The target, a Rieske domain-containing protein from Methylobacterium: MTWIPVADLAEFEGRPVLAREAAGHALALYRVEGVVYATQARCTHAGALLTEGEVVEGYVECPAHYGLFEIATGRAQGGPVCRDLATYPVRVEGTRVWVEVGPEGA

The starting binder, a nanobody: QVQLQESGGGLVQAGGSLRLSCAASGTILSMYLTGWYRQAPGKEREFVATITPAGGTRYADSVKGRFTISRDNAKNTVYLQMNSLKPEDTAVYYCAVRENFRRGETYWGQGTQVTVSS

This is the structural model for those sequences.
Amino acid sequence: MTWIPVADLAEFEGRPVLAREAAGHALALYRVEGVVYATQARCTHAGALLTEGEVVEGYVECPAHYGLFEIATGRAQGGPVCRDLATYPVRVEGTRVWVEVGPEGA
Amino acid sequence: QVQLQESGGGLVQAGGSLRLSCAASGTILSMYLTGWYRQAPGKEREFVATITPAGGTRYADSVKGRFTISRDNAKNTVYLQMNSLKPEDTAVYYCAVRENFRRGETYWGQGTQVTVSS
């Protein structure tokens, strides 16, 4: 497991979700009520990119089939989705955002 | 056509309770993100509470512990139980459903007035 810098807080201004890659993991990063979260970037239903979806009030909606996930937990909340998103630990030091990732496939 | 009808507003003394209802037609509330919002005079509309198809809920910090959102799927109705009301809760309360994730597919009710007197 490795901590990788992936963003600065300023990058979230005007952007509800950021797309990042860390050690082979495609990530979606969100800032919700001042807290940064990280999930896998792809919806668990059909693999569409959540970074192209809409974020409202702590939920992310997959753009393809309306899969709804709670950002803070990755939990599937509605639509065709029944599997939760993988989530990743996030740490903010000053303005720099770090995520902890394992080897690809872990 | 989606129609949302709020009811249950009124005048209440501080510390009292009200239960708002939002009955829907032309949509199925249990399929979408549904919520309550409010707008006080001279202020922007603000988020109050949401409920997801799976039943997950979120609340604005200002109402946590006092308000509860719930849904009756058989009646296609969403509720807001408002307890321990304060004068700052005075607003027009709107229900909304967010169909079609493609931006702008949010349907709003006409609102119900809640007035909390000291």

The site combined target strands bearing Val56, Tyr59, Glu61 and Leu68 with loops bearing Glu57, Tyr66 and Gln77, so it offered both hydrophobic surface and acidic side chains. Numbering runs sequentially along each chain, without an antibody scheme. All structures and binding changes here were computational predictions, not measurements. Each trial mutated the template, meaning the best nanobody so far.

## Trial 1

Tyr32Phe + Asn100Lys + Gly104Trp changed CDR1 and CDR3. Asn100 had packed against and hydrogen-bonded to target Tyr66, while the other two had no steady contacts. The variant was predicted to bind better and became the template.

The pose shifted, bringing binder Met31, Phe32, Lys100 and Trp104 around target Tyr66. Lys100 hydrogen-bonded to the backbone of target Pro63, and Trp104 to that of target Cys62 while also covering target Glu61. Binder Arg98 gained salt bridges to target Glu54 and Glu61, although binder Phe101 and Arg102 lost their contacts. Extra burial and charge pairing probably helped, but no single mutation can be credited.

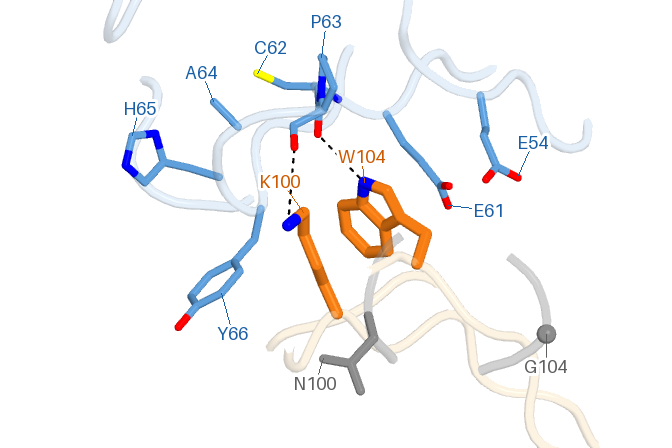
Asn100Lys and Gly104Trp near target Glu61, Pro63 and Tyr66, with old side chains gray, new ones orange and target residues blue. Each close-up shows one of several predicted models, with close polar atoms joined by dashes; the text goes by what most predictions agree on, which may be fewer bonds.

## Trial 2

Next came Leu33Tyr + Gly56Asp + Arg98Lys. Leu33 in CDR1 had rested on target Val56, Tyr59 and Leu68, Gly56 in CDR2 had grazed target Tyr59 and Gln77, and Arg98 had paired with target Glu54 and Glu61. Predicted affinity decreased sharply, and no reliable pose emerged. Crowding by tyrosine, an added acid near an acidic surface, or lysine's more limited hydrogen bonding could each have contributed.

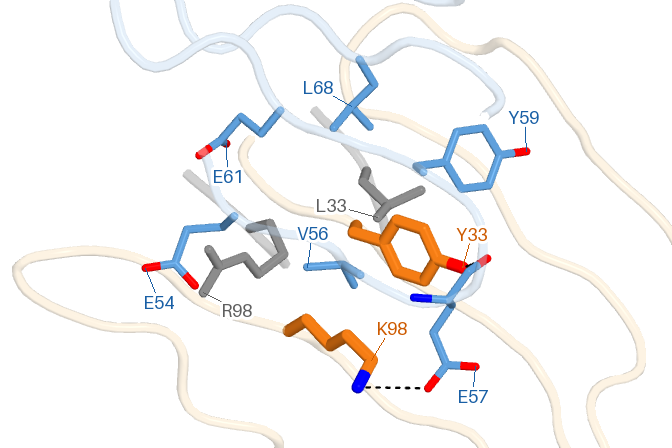
Leu33Tyr and Arg98Lys with target Glu54, Val56, Tyr59, Glu61 and Leu68.

## Trial 3

Thr50Ile + Ala54Val altered CDR2, where Thr50 had touched target Glu57 and Ala54 had met target Gln77 through packing and a backbone-to-backbone hydrogen bond. Predicted affinity increased, and both mutations were carried forward. Ile50 additionally reached target Tyr59, while Val54 preserved the Gln77 contacts. Slightly larger hydrophobic groups may have filled spare room without disturbing the backbone pairing.

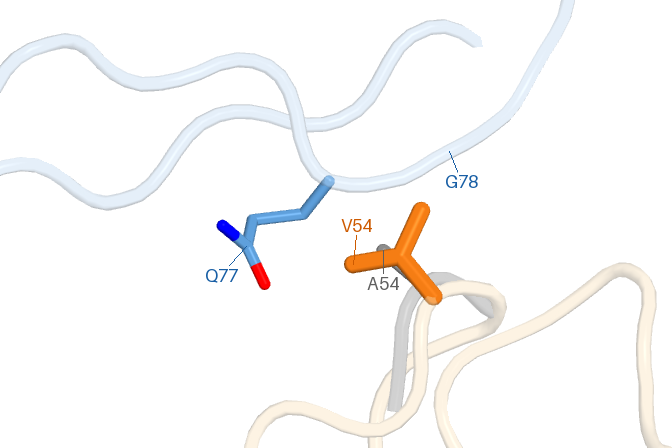
Ala54Val beside target Gln77 and Gly78.

## Trial 4

Arg98Tyr + Lys100Asn + Trp104Gly replaced the arginine bridging target Glu54 and Glu61 and reverted two residues lying against target Tyr66. This design was predicted to bind worse, so the template stayed.

Tyr98 touched only target Val56, Asn100 lacked the bond to target Pro63, and Gly104 made no steady contact. Binder Met31 and Phe32 also left target Tyr66. The loss of both salt bridges and much of the aromatic packing likely explained the decline.

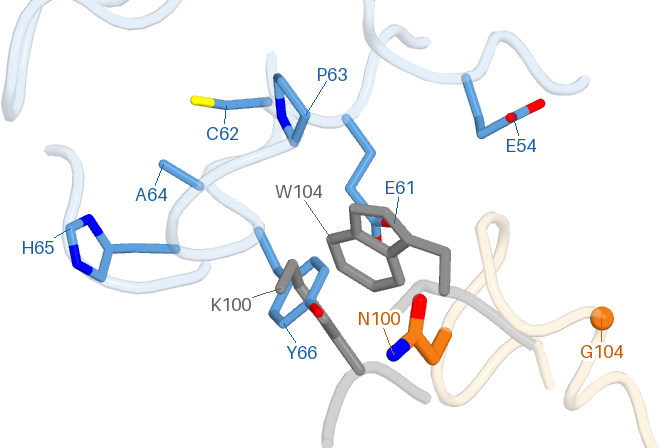
Lys100Asn and Trp104Gly near target Glu61, Cys62, Pro63 and Tyr66.

## Trial 5

Arg58Tyr + Arg98Ser exchanged two arginines. Arg58 in CDR2 had formed a salt bridge with target Glu33 and a hydrogen bond to the backbone of target Glu57, while Arg98 had engaged target Glu54 and Glu61. The pair was predicted to bind far worse and could not be placed with confidence. Removing two positive charges plausibly weakened the match to this acidic face.

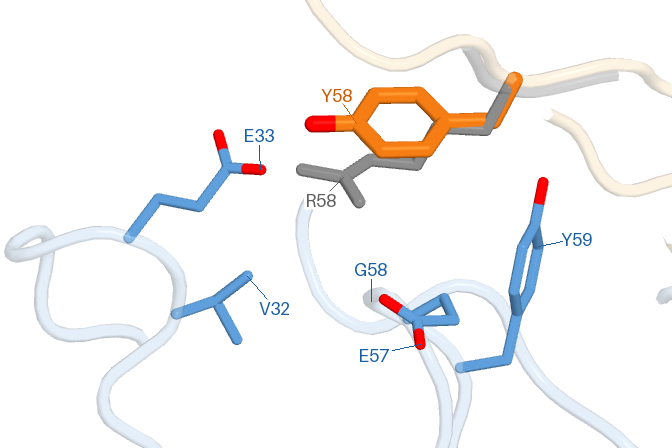
Arg58Tyr, laid onto the template's pose, near target Glu33, Glu57 and Tyr59.

## Trial 6

In Met31Ile + Thr52Leu, the methionine had leaned on target Tyr66. The CDR2 threonine had sat among target Tyr59, Leu68 and Gln77, hydrogen-bonding to the last. A large decrease in predicted affinity followed, with no dependable pose. Leucine lacks threonine's hydroxyl and needs more room, though branched isoleucine might also have fitted poorly.

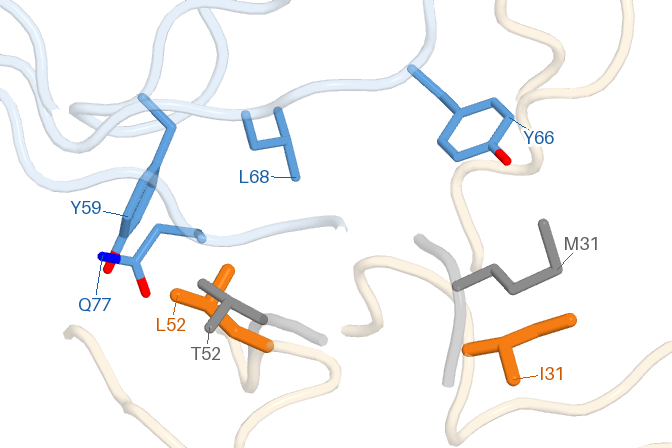
Thr52Leu and Met31Ile with target Tyr59, Tyr66, Leu68 and Gln77.

## Trial 7

Glu99Gln changed a CDR3 residue with no steady target contact. The mutant was predicted to bind better and took over as the template.

Gln99 made no steady contact either. Elsewhere, binder Leu33 reached target Glu61 and binder Pro53 reached target Leu68, while Lys100 stopped packing on target Pro63. These small shifts did not clearly explain the gain, but removing a negative charge may have eased longer-range repulsion from the target's glutamates.

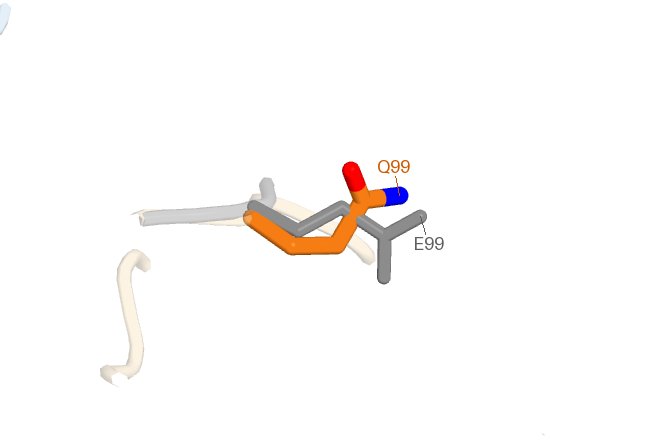
Glu99Gln, with no target residue close enough to be drawn.

## Trial 8

Arg98Tyr + Lys100Ser replaced the partner of target Glu54 and Glu61 and the lysine touching target Pro63 and Tyr66. Predicted affinity decreased steeply.

Ser100 hydrogen-bonded to target Glu61, and binder Trp104 picked up target Glu54 and Val56. However, the salt bridges vanished, and binder Met31 and Phe32 again left target Tyr66. Neutral contacts apparently could not make up for those losses.

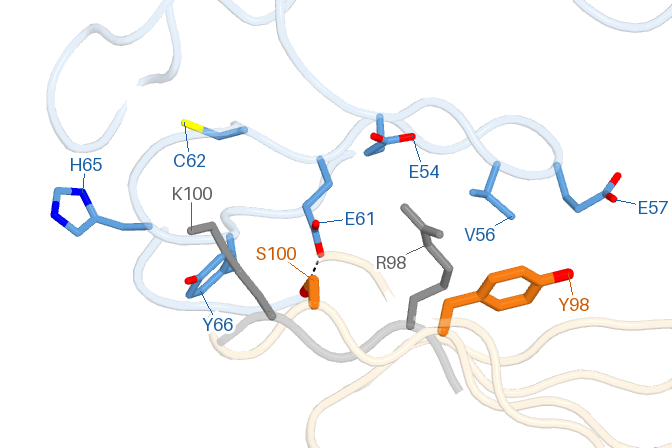
Lys100Ser and Arg98Tyr near target Glu54, Val56, Glu61 and Tyr66.

## Trial 9

Pro53Ser + Lys100Asn + Trp104Met spanned two loops. Pro53 in CDR2 had packed against target Leu68, Gln77 and Gly78, while Lys100 and Trp104 had flanked target Tyr66 and bonded to nearby backbone. The result was predicted to bind much worse, and its pose was uncertain. Methionine lacks the indole's broad face and hydrogen-bond donor, but any of the three mutations could have mattered.

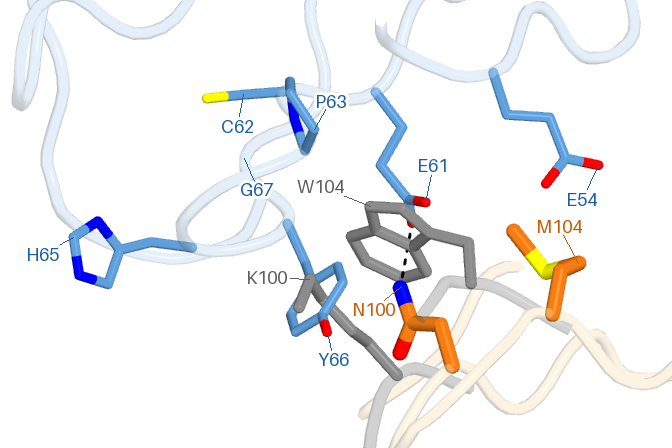
Trp104Met and Lys100Asn near target Glu61, Cys62, Pro63 and Tyr66.

## Trial 10

Leu33Trp + Val54Leu + Trp104Leu changed residues that had contacted, respectively, the target's hydrophobic strand patch, its Gln77, and its Glu61, Cys62 and Tyr66. Predicted affinity decreased greatly, leaving no trustworthy pose. All three positions remained hydrophobic, which suggested that shape or the indole's hydrogen bond at 104 mattered too.

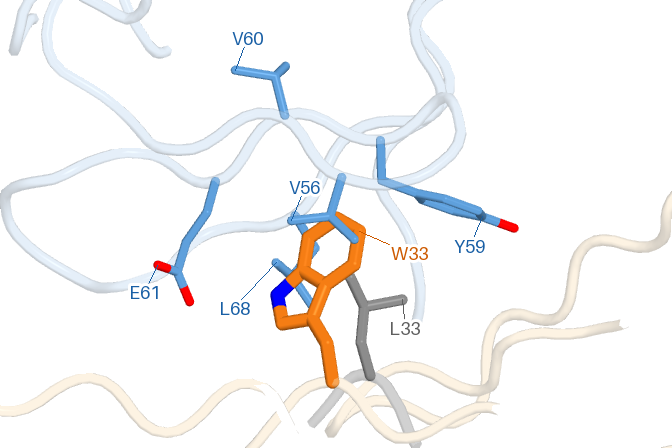
Leu33Trp among target Val56, Tyr59, Glu61 and Leu68.

## Trial 11

Thr57Arg + Arg98Asn moved a positive charge from CDR3 to CDR2. Thr57 had only brushed target Tyr59, whereas Arg98 had bridged target Glu54 and Glu61. The variant was predicted to bind far worse.

Arg57 likewise just brushed target Tyr59, and Asn98 scarcely reached target Val56. Binder Met31 and Phe32 lost target Tyr66 once more. Net charge was unchanged, so the charge's location seemed to matter.

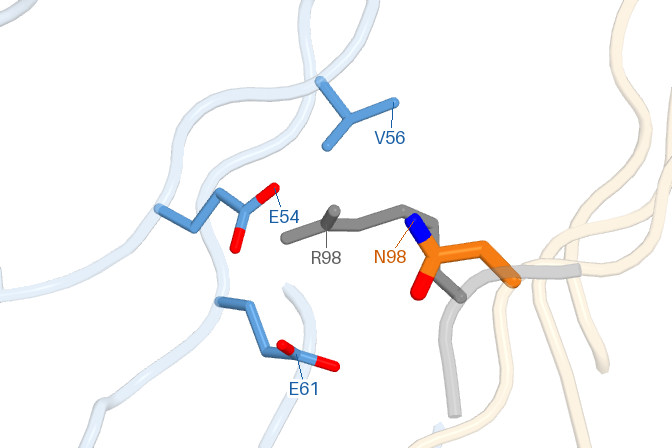
Arg98Asn with target Glu54, Val56 and Glu61.

## Trial 12

Val54His + Arg58Lys + Trp104His came next. Val54 had paired with target Gln77, Arg58 had bonded to the backbone of target Glu57 and lain along target Gly58 and Tyr59, and Trp104 had covered target Glu61 and Tyr66. Predicted affinity decreased heavily, with no convincing pose. Keeping a charge at 58 and a ring at 104 did not rescue this combination, though the culprit was unclear.

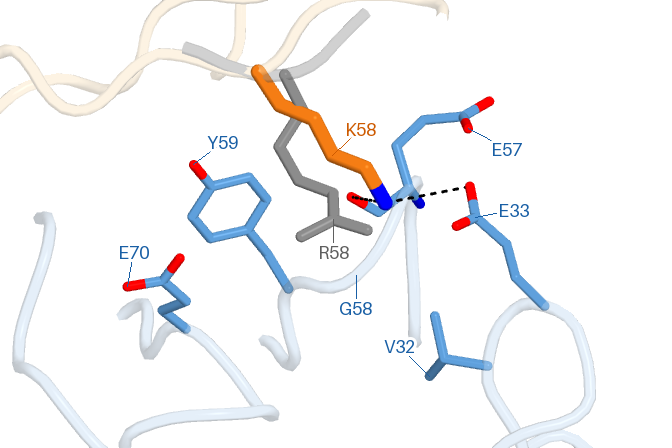
Arg58Lys near target Glu33, Glu57, Gly58 and Tyr59.

## Trial 13

Leu33Trp + Thr52Val + Lys100Arg altered two residues touching target Tyr59 and Leu68, along with the lysine bonded to target Pro63. This set was predicted to bind much worse and gave no credible pose. Tryptophan may have been too bulky, and valine, although shaped like threonine, offered no hydroxyl for target Gln77.

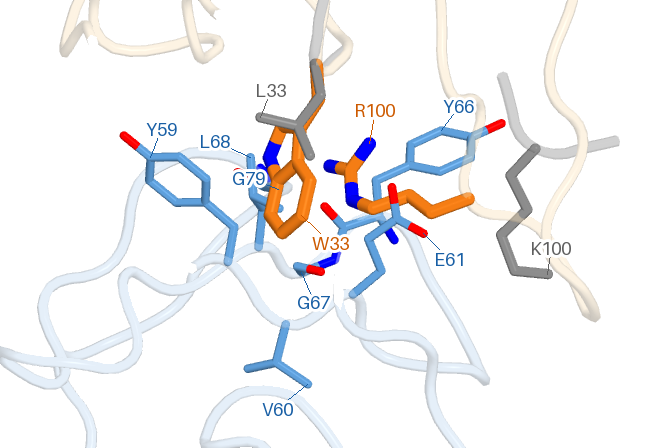
Leu33Trp and Lys100Arg, laid onto the template's pose, near target Tyr59, Glu61, Tyr66 and Leu68.

## Trial 14

Leu33Phe was tested alone, at the position nestled against target Val56, Tyr59, Glu61 and Leu68. Predicted affinity decreased drastically, and the complex could not be modelled confidently. The space probably suited leucine but not a rigid ring, consistent with the earlier tyrosine and tryptophan variants.

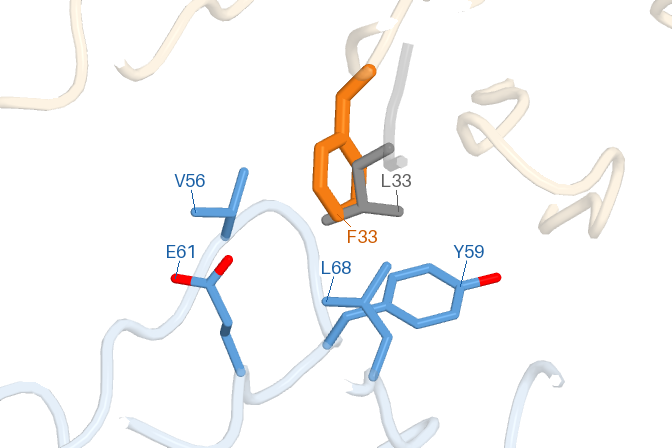
Leu33Phe with target Val56, Tyr59, Glu61 and Leu68.

## Trial 15

Thr52Ala + Pro53Tyr + Arg58Thr reworked CDR2. The first two residues had contacted target Leu68 and Gln77, and the arginine had run along target Glu57 through Tyr59. The design was predicted to bind far worse, again without a reliable pose. Lost hydrogen bonding or an altered loop shape could have been responsible.

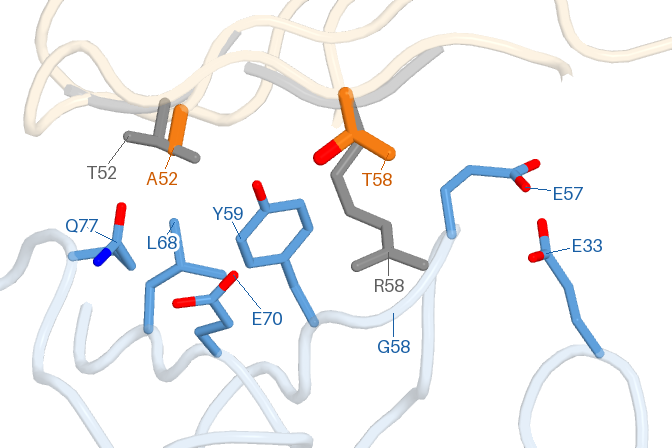
Arg58Thr and Thr52Ala, laid onto the template's pose, near target Glu57, Tyr59 and Gln77.

## Trial 16

Leu33Phe + Pro53Ser + Val54Pro changed neighbors of target Leu68 and Gln77, including the valine whose backbone had paired with Gln77. Predicted affinity decreased sharply, and the pose was unresolved. Leu33Phe had done as much alone, so little could be learned about the others, although proline lacks a backbone NH to donate.

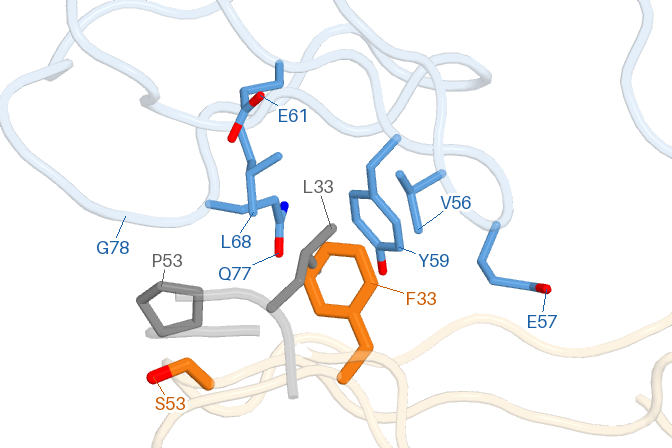
Leu33Phe and Pro53Ser near target Val56, Tyr59, Leu68 and Gln77.

## Trial 17

Pro53Ser by itself replaced the ring lying against target Leu68, Gln77 and Gly78. It was predicted to bind much worse, with no dependable pose. Proline likely supplied both nonpolar packing and a constrained turn that positioned binder Thr52 and Val54 against target Gln77.

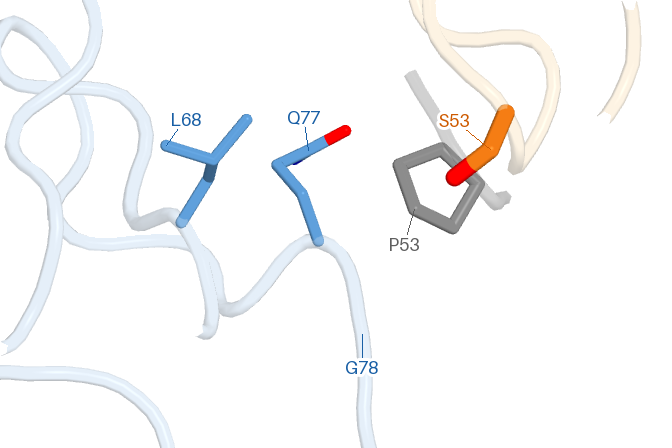
Pro53Ser beside target Leu68, Gln77 and Gly78.

## The resulting design

The best design came from trial 7 and carried Tyr32Phe + Thr50Ile + Ala54Val + Glu99Gln + Asn100Lys + Gly104Trp. It was predicted to bind far better than the start, with moderate confidence in its interface.

Its sequence: QVQLQESGGGLVQAGGSLRLSCAASGTILSMFLTGWYRQAPGKEREFVAIITPVGGTRYADSVKGRFTISRDNAKNTVYLQMNSLKPEDTAVYYCAVRQKFRRWETYWGQGTQVTVSS

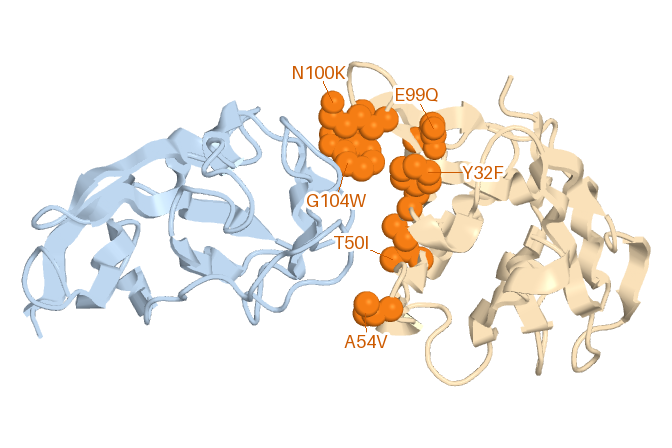
The whole final complex, with the target pale blue, the binder pale orange and side chains differing from the start as orange spheres.

The predictions favored leucine at binder position 33 against the target's Val56, Tyr59 and Leu68 patch, proline at 53, and neutral glutamine over glutamate at 99. Single mutations supported each of these preferences.

Evidence from combined mutations favored Arg98 facing target Glu54 and Glu61, with binder Met31, Phe32, Lys100 and Trp104 surrounding target Tyr66. In CDR2, it favored modest hydrophobic groups at 50 and 54, threonine at 52 for target Gln77, and arginine at 58 for the backbone of target Glu57. Framework Tyr37 and Phe47 also contacted that glutamate but were never varied.

By these predictions, the changes to avoid were aromatic rings at 33, loss of Pro53 or Arg98, smaller residues at 104, and negative charge at 99.